Client: How does a nanobody grip a surface where greasy side chains sit among charged ones and exposed backbone? My target is a pentapeptide repeat-containing protein from Cytophagales.

Its sequence is: MKLLHEEELFDKIDFSGKKLAGTEFNACTFKNCNFAESLFAGALFVDCTFETCNLGLVKLDQAKLQTVAFRNSKLLGLNFSRCADFLFAVSFYHCNLDYTAYVGKKLKKTIFDTCSIKEANFAECDLSEAAFLNCDLYQTLFNRTNLTKTDFRTAYNYAIDLELNTAKKTKFSAAGLSGLLVKYDLVIE

The starting nanobody is: EVQLVESGGGVVQPGGSLRLSCAASGSSISDYNLYWYRQAAGIERELIATIWEDGIELYVDSVKGRFTISRDNSENTMYLQMNSLRAEDTGLYYCAAIRYINGKREEYWGQGTLVTVSS

Predicted complex (target, then binder):
């Protein structure tokens, strides 16, 4: 039997270490919740919001994240590459996404707003029309990634090799162009 | 069609214990997720503990370690064991039963039982 939750608010609930296989959350809000080390394998989240949650070390193997927003949350080290591809859609606002991985994910039009995204892996992603608004991209990898119309105009600390990516109409600020020259070991003053 | 009746509320001193019961009639609760909510005066009703149809138990941080939710499907009853009670635990305690069947949400509530923690 599939366990279904619809339009529920979970406020200050401790989900740590819980196995959520077979659970479906539809239009639910998780506020101030602790998901540390929980297992999302076999769980479905549709139209859900995580606000001020700790998702450290969550296991995302075959998790279904379909239109899920994360706000003011800790997502350190999560491997979104392991999520199911069908209807995968996420957005991030004021989140810690350091050390996260998205290898091969479809992230078209995805919004990253005011996030720390250090040492993340976007290899082989479709990031066309995505936006990194006010995001710290220190040592984050973009390799074999579709960056068509991707907005980096307010992002910083990135090092992107345009020859290793699809970079058609990709948006940069003039002040941030040095991030495209890092591989040349230039002295820019 | 489930009718829920809470019982076991009362007056207790800080540090004391109470056991609340939520007796169901009309239909079996075995396919339902079961919830305890608490409502203090002037505050919106808050979820404090839930036990799901598959046995998962969840608590808010403020009661974790002190309260234990349980269900006995054979007696068609849910319980809340409340230990180490504090003044802030005072309120009206409601049980609820929720399930989804054939795409429809079925939701039933009890009338509440009052818990007062005072010296």
């Amino acid at each position: 039997m599939k366990l279904l939750h619809e339009e529920e608010l979970f406020d200050k609930i401790d989900f740590s270490g819980k196995k959520l296989a077979g659970t479906e959350f539809n239009a639910c809000t998780f506020k101030n919740c602790n998901f540390a080390e929980s297992l999302f394998a076999g769980a479905l989240f549709v139209d859900c919001t995580f606000e001020t949650c700790n998702l450290g070390l969550v296991k995302l193997d075959q998790a279904k994240l379909q239109t899920v927003a994360f706000r003011n949350s800790k997502l350190l080290g999560l491997n979104f590459s392991r999520c199911a591809d069908f209807l995968f859609a996420v957005s991030f606002y004021h989140c810690n996404l350091d050390y996260t991985a998205y290898v091969g994910k479809k992230l078209k039009k995805t919004i990253f707003d005011t996030c720390s995204i250090k040492e993340a892996n976007f290899a082989e992603c479709d990031l066309s029309e995505a936006a990194f608004l006010n995001c710290d991209l220190y040592q984050t990898l973009f390799n074999r990634t579709n960056l068509t119309k991707t907005d980096f105009r307010t992002a910083y600390n990135y090092a992107i090799d345009l020859e290793l990516n699809t970079a058609k109409k990709t948006k940069f600020s003039a002040a941030g162009l040095s991030g495209l020259l890092v591989k040349y070991d230039l002295v820019i003053e | 069609e489930v009718q829920l009746v809470e019982s076991g509320g009362g007056v207790v001193q800080p540090g004391g214990s109470l056991r609340l019961s939520c007796a169901a009639s009309g239909s079996s609760i075995s396919d339902y997720n079961l919830y305890w909510y608490r409502q203090a005066a002037g505050i919106e009703r808050e979820l404090i503990a839930t036990i799901w149809e598959d046995g998962i138990e969840l608590y808010v941080d403020s009661v974790k370690g002190r309260f234990t939710i349980s269900r006995d499907n054979s007696e068609n009853t849910m319980y809340l064991q409340m230990n180490s009670l504090r003044a802030e635990d005072t309120g009206l305690y409601y049980c609820a039963a929720i399930r989804y069947i054939n795409g429809k949400r079925e939701e039933y509530w009890g009338q509440g039982t009052l818990v007062t923690v005072s010296s």

Consultant: It has to cover the nonpolar groups while finding partners for any polar ones it takes out of water. Here the site lies in the target's N-terminal strands and loops, where Leu3, Phe10, Ile13 and Phe15 mingle with Glu8, Asp14 and Lys18. Numbering runs sequentially along each chain, without an antibody scheme. All the structures and binding effects I describe are computed predictions, not measurements.

Client: What does L58F do in the binder's CDR2?

Consultant: It is expected to reduce affinity sharply. Leu58 rests against the target's Ile13, Phe15 and Lys18, whereas the mutant has no reliable bound pose. Phenylalanine is also hydrophobic, so I suspect that its broad, rigid ring fits this space poorly. The starting design remains the current lead.

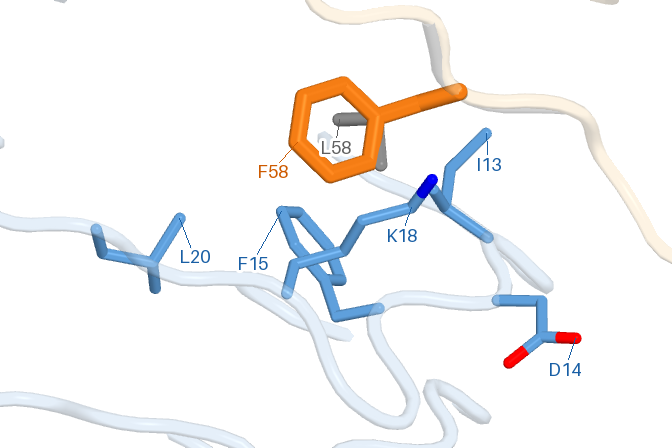
L58F is overlaid on the earlier pose near target Ile13, Phe15 and Lys18, with the old side chain gray, the new one orange and target residues blue. The close-ups each come from a single predicted structure, whose polar contacts are dashed; the text counts only contacts that most of the models share.

Client: And Y35L, in CDR1?

Consultant: A large drop in affinity is expected. The binder's Tyr35 hydrogen-bonds to the target's Glu8, and with leucine the complex cannot be placed with confidence. Leucine is shorter and has no hydroxyl, which probably leaves that carboxylate without a partner.

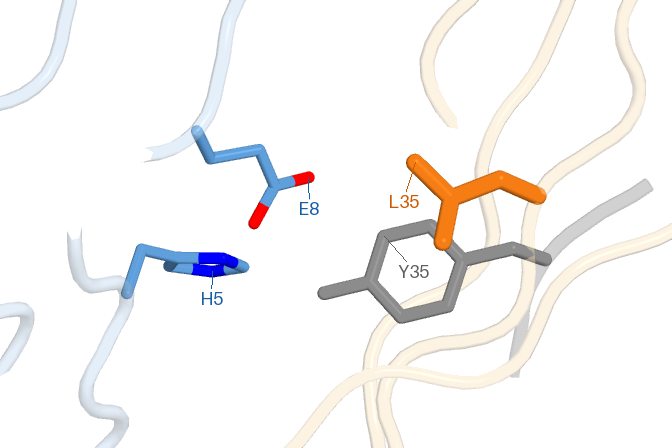
Y35L is shown with target His5 and Glu8.

Client: What about N33H together with R105K?

Consultant: This pair is expected to enhance affinity, and the mutant becomes the current lead. In CDR1, Asn33 only grazes the target's Leu3, Leu4 and His5. Histidine settles against Leu3 and His5 and hydrogen-bonds to the Leu4 backbone, while the binder's Asp54 also gains contact with Leu3. In CDR3, Arg105 hydrogen-bonds to the backbone of target Glu6, a residue that lysine hardly reaches. A ring that both packs and bonds is a plausible source of the gain, but neither substitution is seen alone.

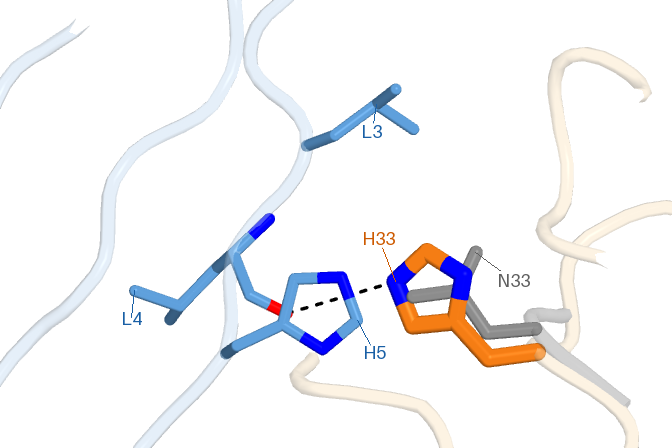
N33H is shown with target Leu3, Leu4 and His5.

Client: From there, how do L58H and K105G fare?

Consultant: They are expected to reduce affinity greatly, so neither is kept. No dependable pose emerges. Histidine puts a polar ring where Leu58 meets the target's Ile13 and Phe15, and glycine removes a side chain with little contact but may loosen CDR3. Either could contribute.

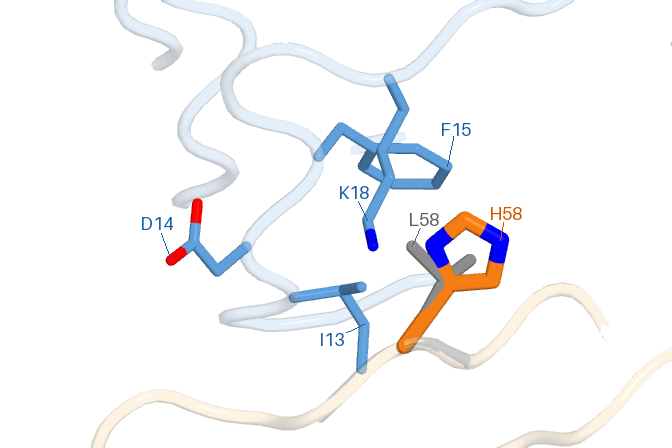
L58H is overlaid on the earlier pose beside target Ile13, Phe15 and Lys18.

Client: What happens with D54Y?

Consultant: Predicted affinity falls, and the current lead stands. Asp54 in CDR2 touches the target's Leu3. Tyrosine keeps that contact and reaches target Met1 too, but the binder's neighbouring Glu53 loses its own contact with Leu3. The bulky ring may be gaining surface at its neighbour's expense.

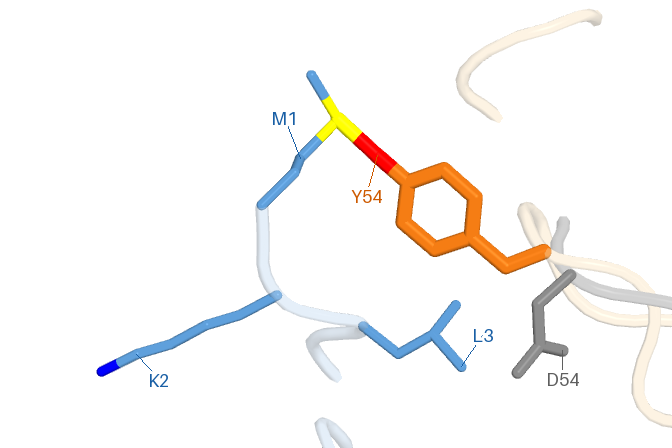
D54Y is shown with target Met1, Lys2 and Leu3.

Client: Suppose W52M is combined with D54S.

Consultant: That mutant is expected to bind far more weakly. In the current lead, Trp52 of CDR2 spreads over the target's His5, Phe10, Phe15, Thr23 and Phe25, and the mutant has no convincing placement. A slim, flexible methionine probably cannot cover this largely aromatic patch, though its effect is entangled with that of serine near target Leu3.

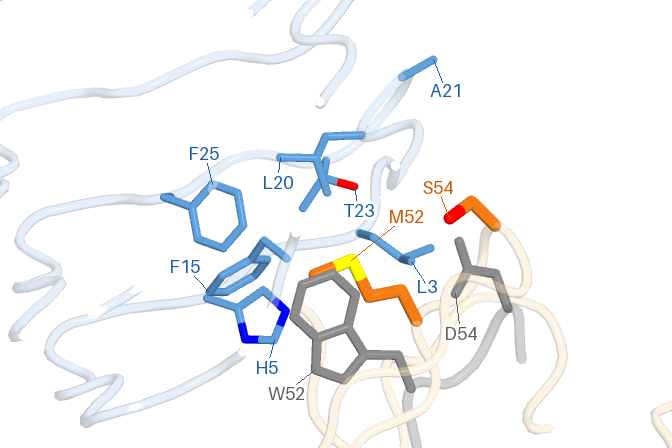
W52M and D54S are shown with target Leu3, His5, Phe15, Thr23 and Phe25.

Client: And W52Y on its own?

Consultant: It is expected to reduce affinity by a wide margin. Tyrosine keeps an aromatic face to offer the target's phenylalanines, yet the binding pose becomes uncertain. I infer that aromatic character is insufficient, and that the size or shape of tryptophan's fused rings matters.

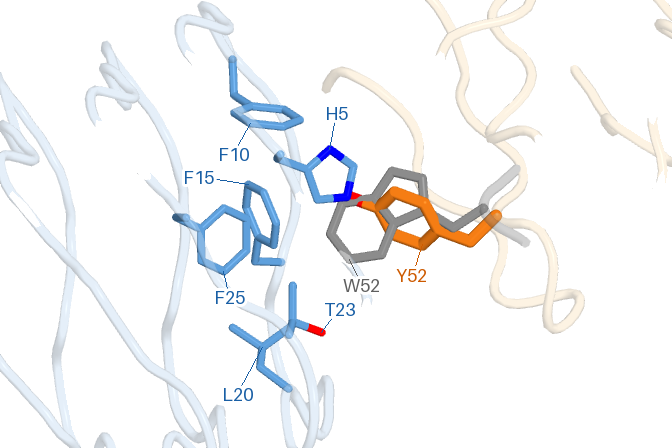
W52Y is overlaid on the earlier pose among target His5, Phe10, Phe15 and Phe25.

Client: How about E53D with Y100L?

Consultant: Expect a steep loss of affinity. Tyr100 in CDR3 lies along the target's Leu4, His5 and Glu6, hydrogen-bonding to the Glu6 backbone and to Glu8, while Glu53 in CDR2 touches target Leu3. The mutant yields no trustworthy pose. Leucine lacks both the ring and the hydroxyl, which seems the likelier cause, but shortening residue 53 may also cost something.

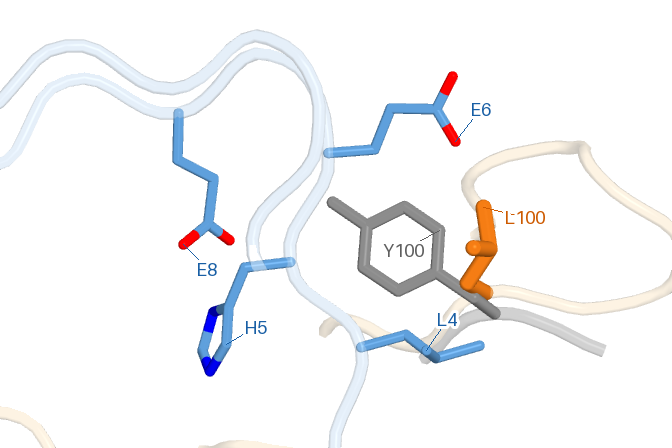
Y100L is shown with target Leu4, His5, Glu6 and Glu8.

Client: What is the prediction for W52H?

Consultant: Much lower affinity is expected than for the current lead, with no settled pose. Histidine has a ring nitrogen as tryptophan does, but it is smaller and more polar, presumably a poor cover for the target's Phe10, Phe15 and Phe25.

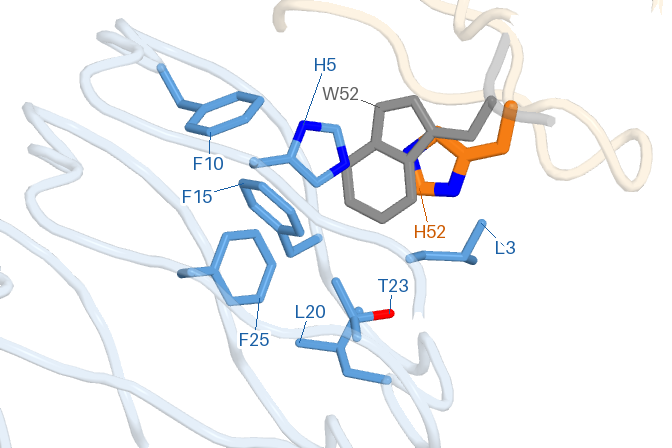
W52H is overlaid on the earlier pose among target His5, Phe10, Phe15 and Phe25.

Client: And for W52V?

Consultant: This substitution is also expected to reduce affinity severely, and the binder's position is left unresolved. Valine is nonpolar, but its short branches probably cannot span the patch from target His5 to Phe25 as tryptophan does.

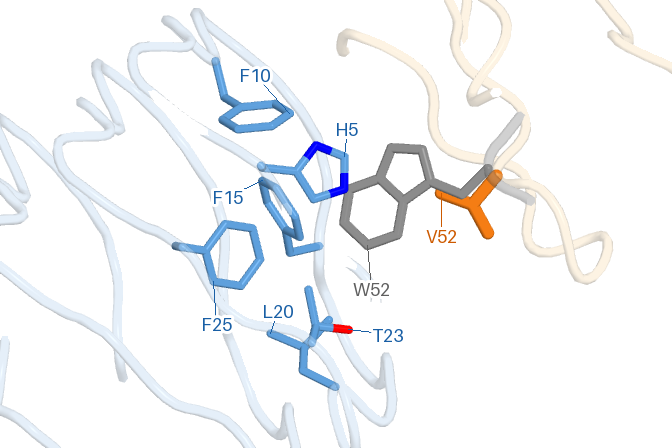
W52V is overlaid on the earlier pose near target His5, Phe10, Phe15 and Phe25.

Client: What does E53I do?

Consultant: It is expected to enhance affinity greatly, making this mutant the current lead. Both glutamate and isoleucine lean on the target's Leu3, but isoleucine gives it a nonpolar partner and probably avoids the cost of partly burying a charge. Elsewhere, binder Tyr35 gains a hydrogen bond to target His5, framework Leu47 meets target Phe10, and binder Trp52 loses contact with target Thr23. Some of the benefit may therefore come from the interface resettling.

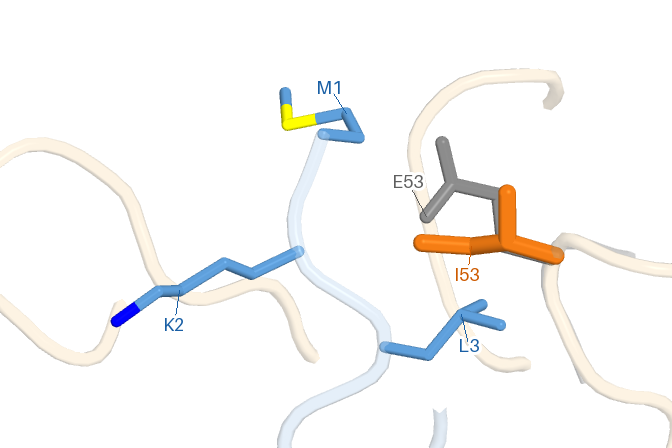
E53I is shown with target Met1, Lys2 and Leu3.

Client: On that background, what of D54S with L58W?

Consultant: Together they are expected to reduce affinity drastically, and both are dropped. No credible pose is available to inspect. Serine trims a side chain beside target Leu3, while tryptophan adds considerable bulk against target Ile13, Phe15 and Lys18. Crowding at position 58 would agree with L58F, although this pair cannot establish it.

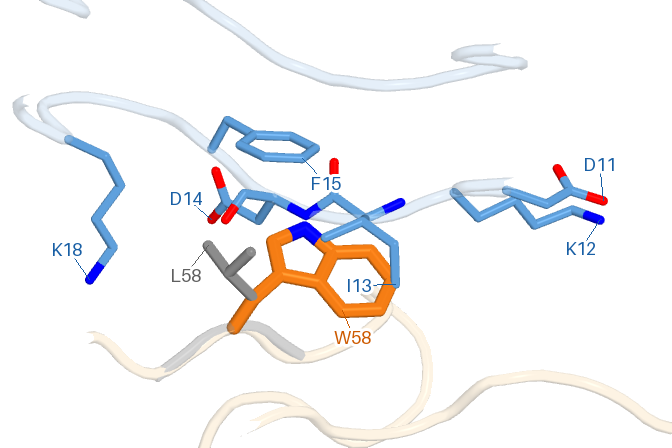
L58W is overlaid on the earlier pose beside target Ile13, Phe15 and Lys18.

Client: How does L58I compare with the current lead?

Consultant: Its predicted affinity is far lower. Isoleucine still contacts the target's Ile13 and Phe15 but no longer Lys18. It has leucine's size and branches closer to the backbone, so exact shape appears to matter here. The lost contact alone hardly explains so large an effect.

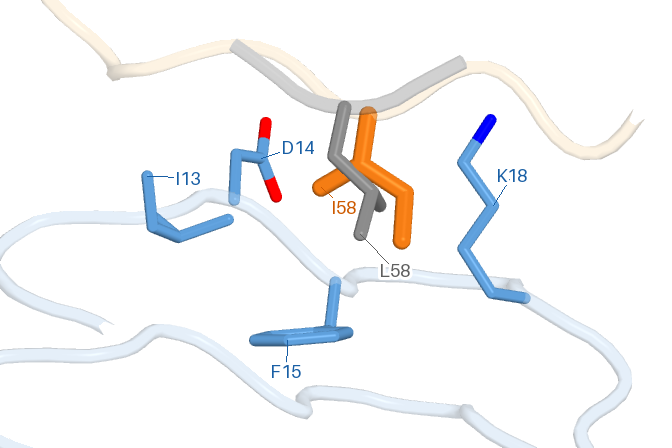
L58I is shown with target Ile13, Asp14, Phe15 and Lys18.

Client: What about D31I and Y35A, both in CDR1?

Consultant: A major reduction in affinity is expected, and the mutant has no well-defined pose. Asp31 touches the target's Met1, and Tyr35 now hydrogen-bonds to target His5 and Glu8. Alanine can make neither bond, which fits the Y35L result, but the share owed to D31I is unknown.

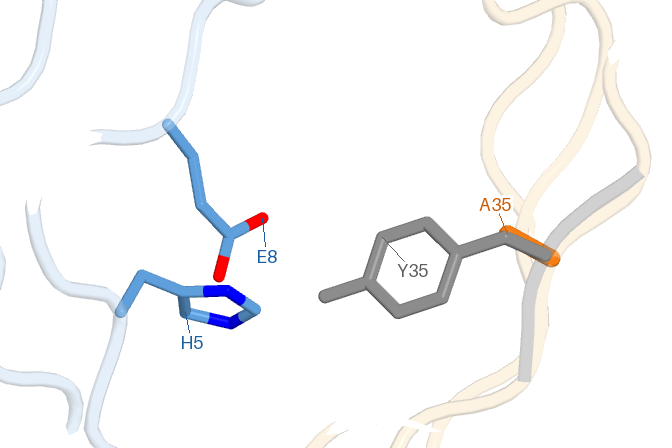
Y35A is overlaid on the earlier pose with target His5 and Glu8.

Client: And W52L with I101F?

Consultant: They are expected to reduce affinity heavily, leaving the current lead in place. Ile101 in CDR3 has no consistent target contact, and without a reliable pose I cannot say what phenylalanine does there. Leucine probably covers the target's His5, Phe10, Phe15 and Phe25 less fully than Trp52, in line with the other smaller replacements.

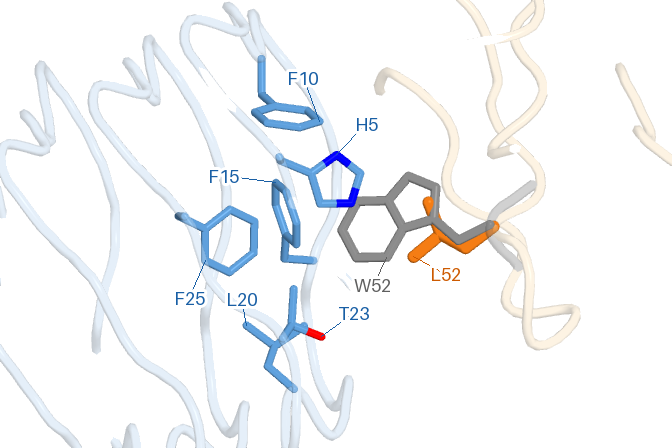
W52L is overlaid on the earlier pose among target His5, Phe10, Phe15 and Phe25.

Client: What do D54S and E57Y do together?

Consultant: They are expected to enhance affinity, and both enter the current lead. Ser54 keeps aspartate's contact with target Leu3, and Tyr57 keeps glutamate's backbone hydrogen bond to target Lys18. Between them in CDR2, Ile56 gains contact with target Leu20. Shedding two negative charges may help the loop lie against nonpolar surface, but neither substitution can be credited separately.

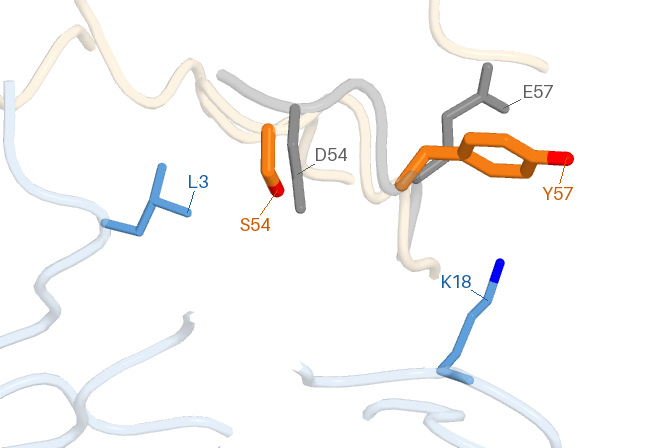
D54S and E57Y are shown with target Leu3 and Lys18.

Client: Which design comes out best overall?

Consultant: This one, carrying N33H, E53I, D54S, E57Y and R105K. Its interface is modelled with confidence, and its expected affinity is far above that of the start.

Its sequence is: EVQLVESGGGVVQPGGSLRLSCAASGSSISDYHLYWYRQAAGIERELIATIWISGIYLYVDSVKGRFTISRDNSENTMYLQMNSLRAEDTGLYYCAAIRYINGKKEEYWGQGTLVTVSS

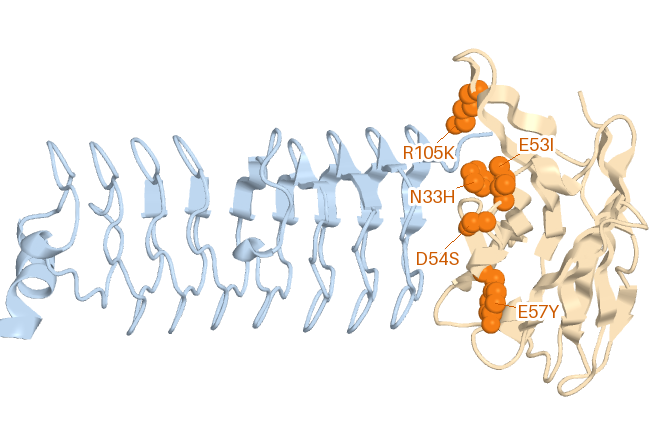
The whole final complex is shown with the target pale blue, the binder pale orange and the side chains that differ from the start as orange spheres.

Client: So what does this target want from a binder?

Consultant: The predictions favor a closely fitted hydrophobic centre in CDR2. That means tryptophan at 52 over the target's Phe10, Phe15 and Phe25, leucine at 58 against its Ile13, Phe15 and Lys18, and isoleucine rather than glutamate at 53 beside its Met1 and Leu3.

Around that centre, they favor rings that can hydrogen-bond. The binder's Tyr35 engages target His5 and Glu8, while its His33 and Tyr100 bond to the target's backbone at Leu4 and Glu6. Support for His33 and Tyr100, as for the uncharged Ser54 and Tyr57, comes only from paired substitutions. The model also retains backbone bonds from binder Tyr59 and Asp61 to target Asp14 and Lys12, and a salt bridge from binder Lys64 to Asp14, though no mutant probes them.

The predictions argue against smaller side chains at 52, rings or altered branching at 58, small aliphatic residues at 35, and tyrosine's bulk at 54. They favor nonpolar side chains where the shape fits, with hydrogen-bond partners kept for the target's polar groups.